# Redesigning a Binder Surface for a CheY-like Receiver Domain

The target is a CheY chemotaxis protein, or a CheY-like receiver domain, from Cyclonatronum.

Target sequence: MRFEVLVIDDDQITLMLHKTLVSRAGLHNDAKKFLNGKLALDHIIENDADDIAYLALLDINMPVMDGWGFMDGYLAANLKSKLYVVMITSSVDNPDRERAESYPMVIDYFTKPVVKEQVAKLSEHEAIKPLLSA

Starting binder sequence: QREQLSEEERQREIRETIRILIAAMRQEEGGISDEELDRILELDDEEKVRIYRNLSEEEQRAILRYLSQNPDFMREFMEMLREN

Predicted complex (target, then binder):
């Protein structure tokens, strides 16, 4: 099973930090950066296969295609790949948290700023851990 | 998440994140390898704060904008600046 980590945010500094946190936390050495949900979704569709899994660190509020649109687009495409999502936001808004939890691919919800220890704990998640021992 | 961490442990996690952000900004500016990132992270806080102070105003503001999303992060960063 091939494994990719995607960091998806419209802010370049946030993308840089999150990619570095993913590496420093030992989760993945080469996370891919995307400035909006559309670019990330296109990447997943273009590379779709039944032997790849994705973990997306996904910002909610983005231009072009927001985090909700990204997940809706993935579901609508009926893809062969597996997708796991951590939603990331500036807001502690409970309606957004409840909405995120209704998506089957969402495994966690972080608020910015994100700390390395939150990212490191993803290595222990039952869906992610098998992907790291390939 | 806060309910599972002591205040002291959370402060350490916040400061580590700030250190990583400073080092990553320096790495991006200079095209520095992952080996150099490791070297920067081993520097003491006086040296890391000096790196921050030598960043461009635009880079400094970007760090402040990201950290300002949580007042605990801004408070720890201002204390790091004051101490160094």
């Amino acid at each position: 099973m091939r494994f990719e980590v995607l960091v998806i945010d419209d802010d370049q500094i946030t993308l840089m930090l999150h990619k570095t946190l993913v590496s420093r936390a030992g989760l993945h050495n080469d996370a891919k950066k995307f400035l909006n949900g559309k670019l990330a979704l296109d990447h997943i569709i273009e590379n779709d296969a039944d032997d790849i899994a994705y973990l997306a660190l996904l910002d909610i509020n983005m231009p072009v295609m927001d985090g909700w649109g990204f997940m809706d687009g993935y579901l609508a495409a009926n893809l062969k790949s597996k997708l796991y999502v951590v939603m990331i936001t500036s807001s502690v808004d409970n309606p957004d948290r409840e909405r995120a939890e209704s998506y089957p691919m969402v495994i966690d919800y972080f608020t910015k700023p994100v700390v390395k220890e939150q990212v490191a704990k993803l290595s222990e998640h039952e869906a992610i851990k098998p992907l790291l021992s390939a | 998440q806060r309910e599972q961490l002591s205040e002291e442990e959370r402060q350490r996690e916040i400061r580590e994140t700030i250190r990583i952000l400073i080092a990553a900004m320096r790495q991006e500016e200079g095209g520095i390898s992952d080996e150099e990132l490791d070297r920067i992270l081993e520097l003491d806080d006086e040296e890391k704060v000096r790196i921050y102070r030598n960043l461009s105003e635009e880079e400094q503001r970007a760090i402040l904008r990201y950290l300002s999303q949580n007042p605990d992060f801004m408070r720890e960063f201002m204390e790091m600046l004051r101490e160094n």

Every structure and every binding outcome below is computed, not measured in a laboratory.

## E16D, A24M, A62F and F73M

This variant makes four changes to the starting design. In the binder's helix 1, E16 forms a salt bridge with the target's K116 and also sits near its E117, while A24 rests against the target's M16 and T20. A62, in helix 4, touches the target's I13. F73, in helix 5, lies against the target's P113 and V115.

Together the changes are expected to hurt binding badly, so the starting design remains the working design. The model can no longer place the binder reliably, so there are no new contacts to read. The added bulk at positions 24 and 62 may be hard to accommodate, but no single change can be blamed.

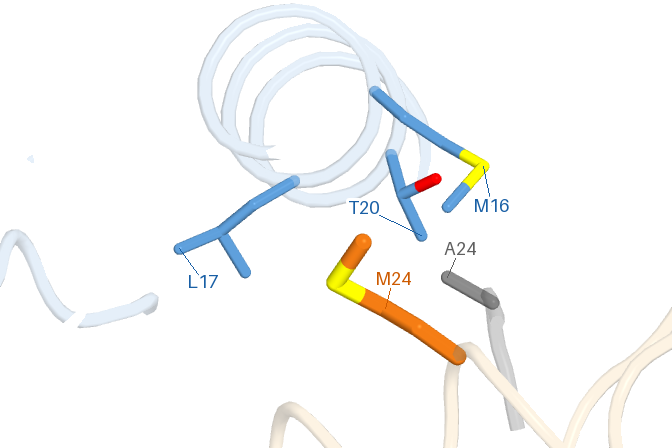
A24M, with the target's M16, L17 and T20; the old side chain is gray, the new one orange and the target's residues blue. In every panel, a dashed line is a polar contact in that particular model; the text follows the consensus of the predictions, so the two can differ.

## L21M and A24F

Both changes are in helix 1. L21 packs against the target's L17, and A24 against the target's M16 and T20.

The pair is expected to hurt, and the working design stays as it was. Yet M21 still meets L17, and F24 still meets M16 and T20. E13 even gains contact with the target's V115, and its side chain hydrogen-bonds to the backbone of K116 and E117. I20 loses its contact with the target's L21. These contacts don't explain the decline.

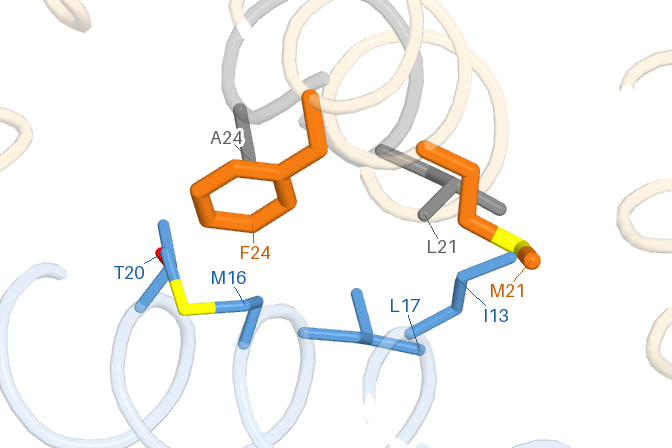
A24F and L21M, with the target's I13, M16, L17 and T20.

## E7P, T17V and Q69L

E7 and T17 are in helix 1: E7 has no steady contact with the target, and T17 only grazes V114, V115 and K116. Q69, in helix 4, packs against the target's K112.

This variant is expected to help, and it becomes the working design. The binder shifts its pose. V17 settles against the target's L17 and V115, and L69 reaches S90, K112 and P113. L5 and E13 also gain contacts, with E117 and V115 respectively, while M25 lets go of M16. A likely reason is that nonpolar side chains at 17 and 69 suit the nonpolar residues they meet, though the three changes are not separated.

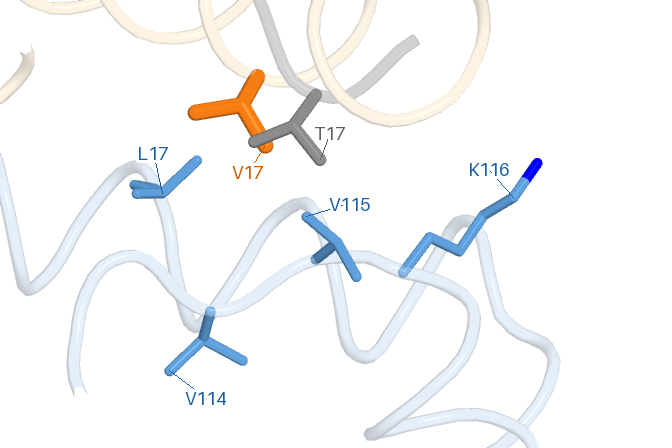
T17V, with the target's L17, V114, V115 and K116.

## R2F, S68A and N70S

R2, in the loop before helix 1, and S68, in helix 4, have no steady contact with the target. N70, in the loop after helix 4, packs against the target's P113.

The variant is expected to make little difference, so it is not carried forward. F2 picks up the target's V115, S70 keeps P113, and A68 still touches nothing. An added nonpolar contact does not guarantee a predicted gain.

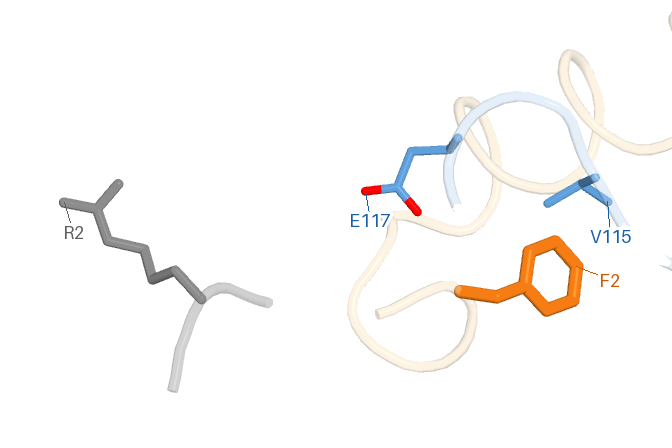
R2F, with the old binder laid onto the new pose and the target's V115 and E117 drawn.

## I20A and N70D

In helix 1, I20 packs against the target's L17 and T20. N70 again starts from its contact with P113.

This variant is expected to hurt badly, and the working design is kept. No dependable placement of the binder emerges. Alanine is much smaller than isoleucine, so I20A probably gives up nonpolar contact, but N70D adds a negative charge at the same time and the two effects cannot be told apart.

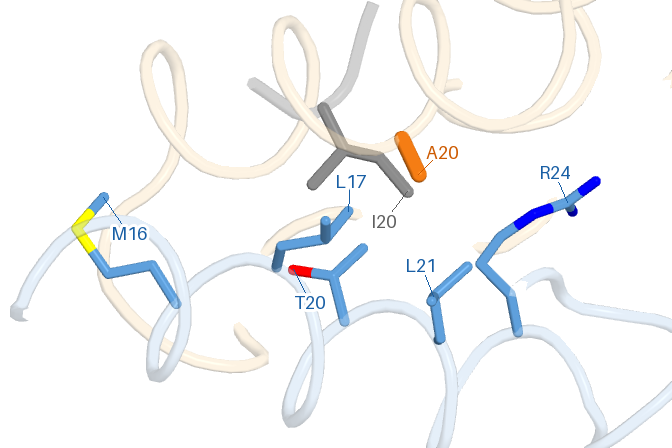
I20A, with the target's M16, L17, T20, L21 and R24.

## E3D and F73H

E3, in the loop before helix 1, makes only slight contact with the target's K121. F73 packs against P113 and V115.

The pair is expected to hurt severely, leaving the working design unchanged. Once more the modelled complex is too uncertain to read. E3D keeps its negative charge, so the more suspect change is F73H, which puts a more polar ring beside nonpolar P113 and V115. That remains an inference.

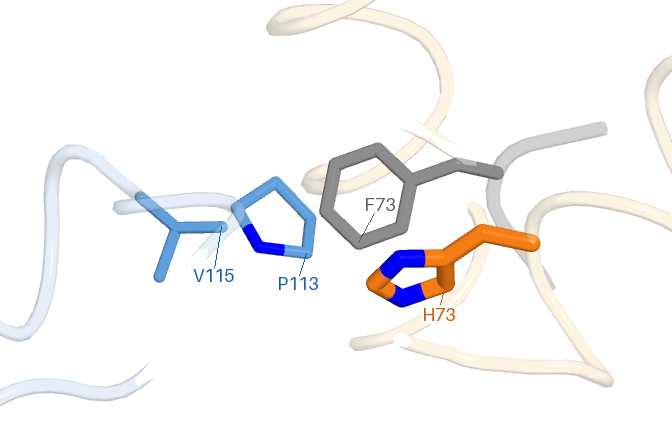
F73H, with the target's P113 and V115.

## E3R, E16R, L37P and Y66F

E3 still only brushes K121. E16 forms salt bridges with the target's R24 and K116. L37, in helix 2, packs against M16 and T20, and Y66, in helix 4, against L17, K112 and P113.

The four changes are expected to hurt badly, and none is carried forward. The binder's position cannot be predicted with confidence. E16R sets a positive charge where the target is already positive, and L37P puts a proline inside a helix; either could be responsible.

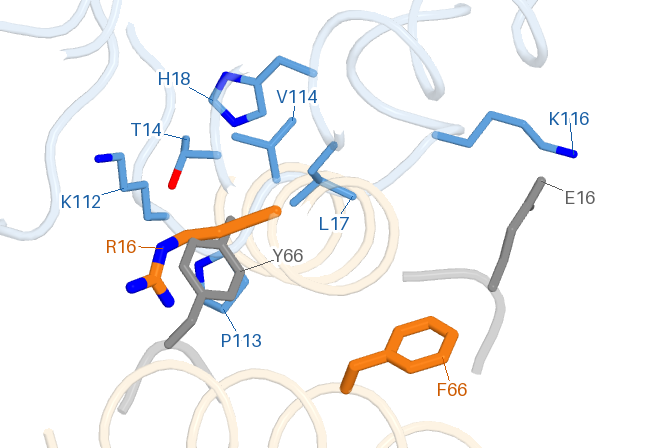
Y66F and E16R, laid onto the earlier design's pose, with the target's T14, L17, H18, K112, P113, V114 and K116.

## R2F, A62S and M78R

None of these three positions has a steady contact with the target in the working design. R2 is in the first loop, A62 in helix 4 and M78 in helix 5.

This variant is expected to help, and it becomes the working design. The only new contact among the changed residues is F2 against the target's V115, a nonpolar match. R2F made little difference in its earlier combination, however, so it cannot be given the credit here. S62 and R78 still touch nothing steadily.

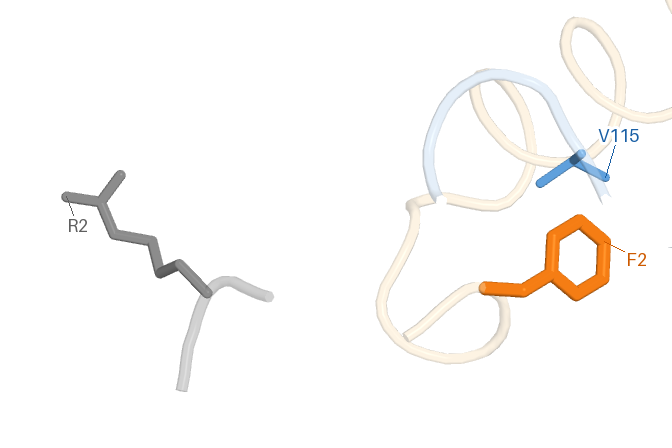
R2F, with the old binder laid onto the new pose and the target's V115 drawn.

## E13Y and E16F

E13 packs against the target's V115 and E117, and its side chain hydrogen-bonds to the backbone of K116 and E117, despite sitting near E117's like charge. E16 holds its salt bridges with R24 and K116.

Replacing both is expected to hurt badly, so the working design stands. The prediction gives no trustworthy pose. Phenylalanine has no charge with which to replace E16's salt bridges, a plausible cause, although E13Y may contribute as well.

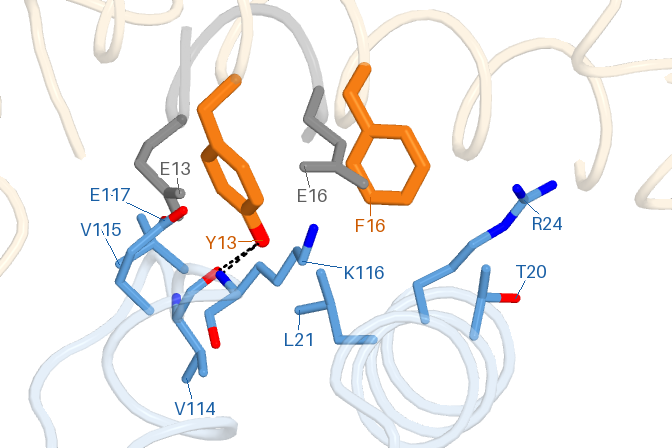
E13Y and E16F, with the target's T20, L21, R24, V114, V115, K116 and E117.

## Q1S and L37F

Q1, at the start of the binder, lies loosely near the target's Q118 and K121. L37, in helix 2, packs against T20.

The variant is expected to help and becomes the working design. F37 covers both M16 and T20, S1 has light contact with E117 and K121, and F2's backbone gains a hydrogen bond to E117. The larger aromatic ring at 37 probably offers more nonpolar surface to M16, but Q1S is not ruled out as a contributor.

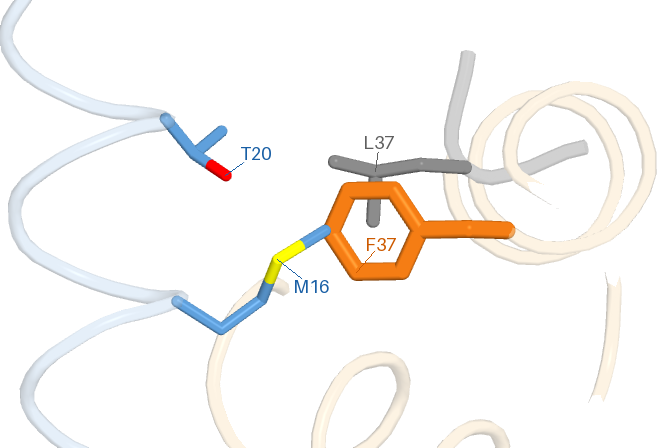
L37F, with the target's M16 and T20.

## L69T and N70V

L69 packs against the target's K112 and P113, and its neighbor N70 against P113.

The pair is expected to hurt, and the working design is retained. V70 keeps P113, but T69 holds K112 and P113 only weakly. Elsewhere, F37 loses T20, and Y66's side chain loses its hydrogen bond to the backbone of V114. Threonine is smaller and more polar than leucine, which may explain the weaker grip at 69.

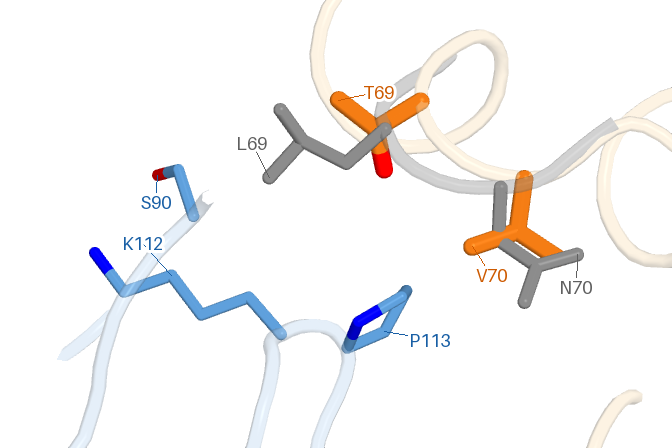
L69T and N70V, with the target's S90, K112 and P113.

## L5A, F37Y and L69I

L5, in the loop before helix 1, packs against the target's E117. F37 covers M16 and T20, and L69 covers K112 and P113.

Little change is expected, so the working design is not replaced. A5 loses its contact, I69 keeps both of its own, and Y37 stays on M16 while hydrogen-bonding to T20. Isoleucine is as nonpolar as leucine and similar in size, which fits the preserved contacts at 69.

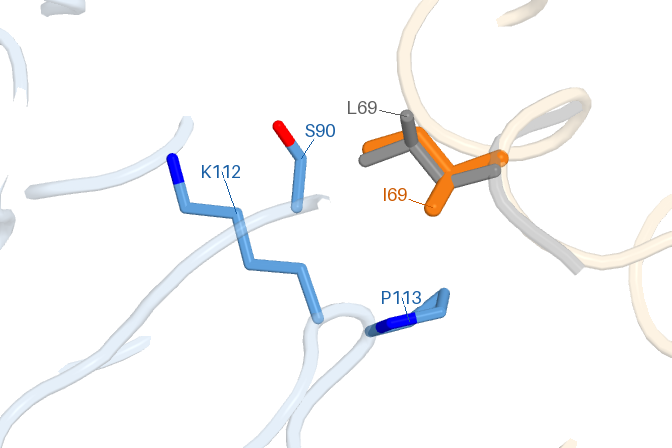
L69I, with the target's S90, K112 and P113.

## S1N and F37Y

S1 lies lightly against the target's E117 and K121, and F37 packs against M16 and T20.

This variant is expected to perform about the same, and it is not carried forward. N1 behaves much like S1, and Y37 again pairs contact with M16 and a hydrogen bond to T20. Meanwhile F2's backbone loses its hydrogen bond to E117, and E13 comes near that residue's like charge. Gains and losses may roughly cancel.

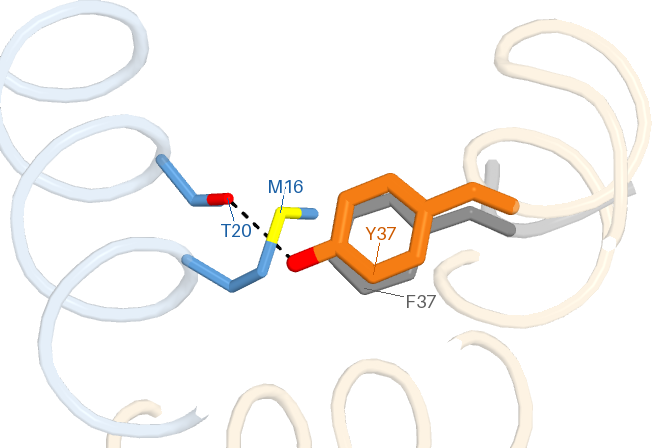
F37Y, with the target's M16 and T20.

## E16R, V17A, E28Y and F37L

Three changes fall in helix 1: E16 bridges R24 and K116, V17 packs against L17 and V115, and E28 packs against Q12. In helix 2, F37 packs against M16 and T20.

The combination is expected to hurt badly, and the working design is kept. Y28 gains I13 and M16, but A17 has only faint contacts and L37 loses M16. R16 now sits beside K116 with the same charge. That repulsion, in place of salt bridges, is the likeliest problem, though the other changes are not excluded.

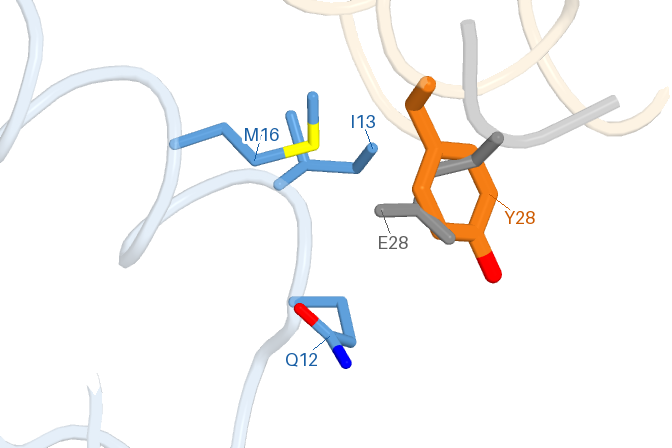
E28Y, with the target's Q12, I13 and M16.

## F2L, L41F and L69P

F2 packs against V115, and its backbone hydrogen-bonds to E117. L41, in helix 2, makes slight contact with T20 and R24, and L69 packs against K112 and P113.

The variant is expected to hurt, so nothing changes in the working design. L2 keeps V115, but its backbone bond to E117 is gone. F41 packs more firmly on R24, while P69 loses P113 and has only weak contact with S90 and K112. The lost nonpolar contact at 69 may matter, but the variant does not isolate it.

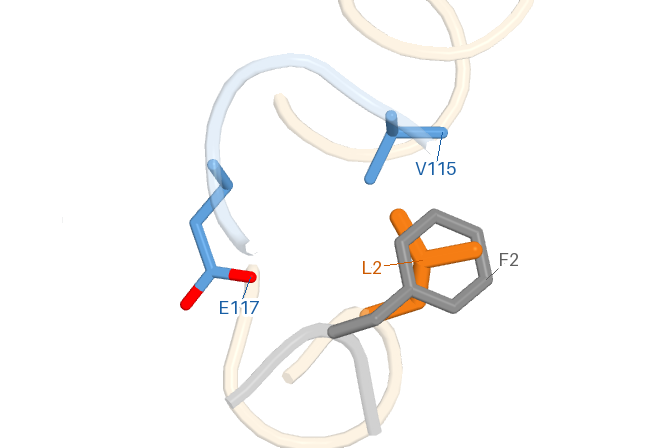
F2L, with the target's V115 and E117.

## L21I, A24S, M25S and F73V

Within helix 1, L21 packs against I13 and L17, A24 against I13 and M16, and M25 against I13. F73, in helix 5, packs against P113 and V115.

Together these are expected to hurt, and the working design remains. I21 keeps its contacts, S24 loses I13, S25 barely reaches I13, and V73 loses V115. The likely reason is a loss of nonpolar contact from smaller or more polar side chains, with the blame shared among them.

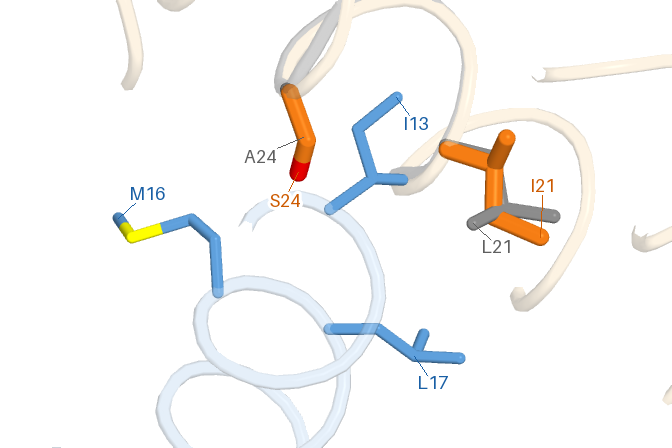
L21I and A24S, with the target's I13, M16 and L17.

## Q4F, E13Q, A24S and L69K

Q4, in the first loop, hardly meets K121. E13 packs against V115 and E117 and hydrogen-bonds to the backbone of K116 and E117. A24 packs against I13 and M16, and L69 against K112 and P113.

This variant is expected to hurt and is set aside. F4 gains E117 and K121, Q13 keeps its hydrogen bonds, and S24 loses I13. K69 gains a hydrogen bond to S90 but brings a positive charge close to K112, a possible cost. Which change matters most is unknown.

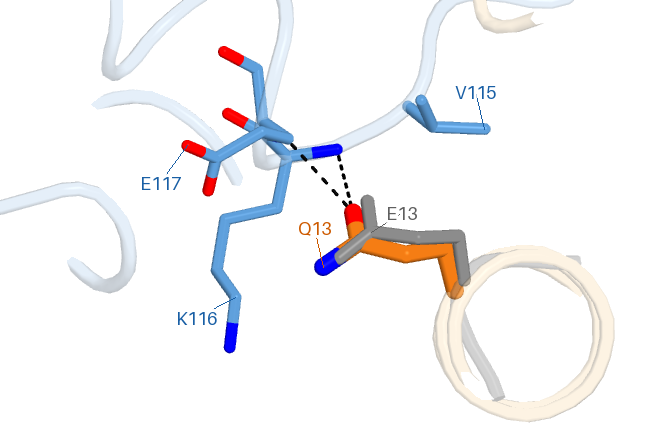
E13Q, with the target's V115, K116 and E117.

## I22V, Q27A, I32L and F37Y

I22, in helix 1, and I32, in the loop after it, have no steady contact with the target. Q27, also in helix 1, just reaches M16. F37 packs against M16 and T20.

This variant is expected to help, and it becomes the working design. Y37 keeps M16 and hydrogen-bonds to T20, and I20 gains R24, while Y66 loses its bond to V114's backbone. F37Y made little difference in two earlier combinations, so it cannot be credited here, and the contacts do not fully explain the gain.

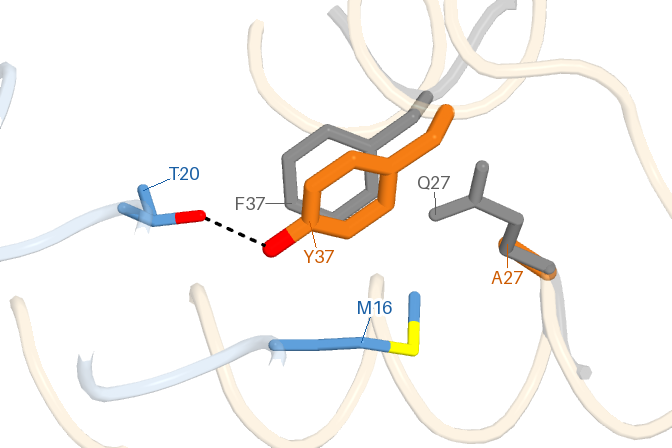
F37Y and Q27A, with the target's M16 and T20.

## R26A, A27K and S68A

R26 and S68 have no steady contact with the target, and A27 only skims M16.

The variant is expected to leave binding about where it was, so the working design is kept. K27 packs against M16, while A26 and A68 still touch nothing. The extra contact at 27 brings no clear predicted benefit.

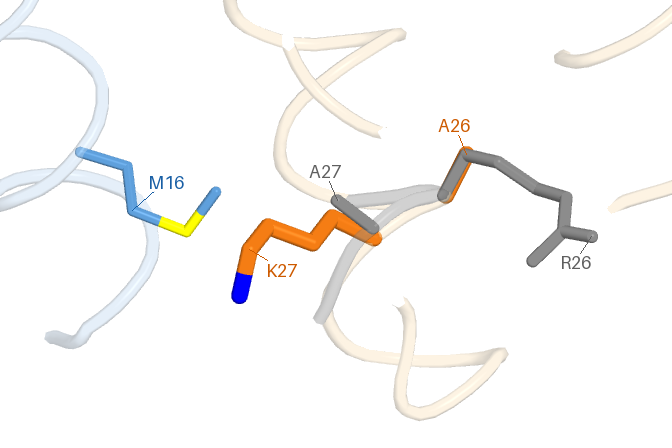
A27K and R26A, with the target's M16.

## The best design

The best design overall is the variant that introduced I22V, Q27A, I32L and F37Y, built on the earlier changes that were carried forward. It is expected to bind far better than the starting design, and its interface is modelled with confidence.

Final binder sequence: SFEQLSPEERQREIREVIRILVAAMRAEEGGLSDEEYDRILELDDEEKVRIYRNLSEEEQRSILRYLSLNPDFMREFREMLREN

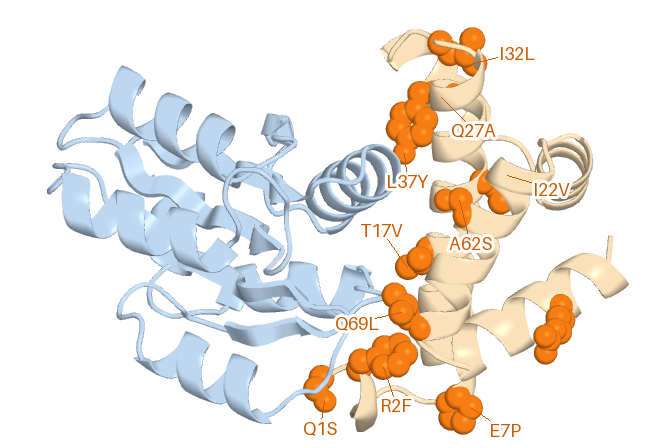
The whole final complex, with the target in pale blue, the binder in pale orange and the side chains that differ from the start as orange spheres.

## What this target wants from a binder

The predictions favor a mostly nonpolar helix 1 with well-placed negative charge. I20, L21, A24 and M25 lie along the target's I13, M16, L17 and T20. Position 20 appears to need a bulky nonpolar side chain, and position 24 a small one: methionine, phenylalanine and serine there all appear in variants expected to hurt. V17 suits L17 and V115.

At 16, keep glutamate, which faces the target's positive R24 and K116. Every variant replacing it is expected to hurt badly, though always alongside other changes. E13 is also best kept, since its side chain bonds to the target's backbone.

Around P113, leucine or isoleucine serves position 69, while threonine, proline and lysine all coincide with predicted losses. Phenylalanine is favored at 73, where methionine, histidine and valine fare poorly in combination. At 37, an aromatic side chain suits M16 and T20, with phenylalanine and tyrosine close to interchangeable. F2 adds contact with V115, but its own benefit is unsettled.

What to avoid, then, is positive charge near R24 and K116, extra bulk at 24, and polar or shortened side chains against P113 and V115.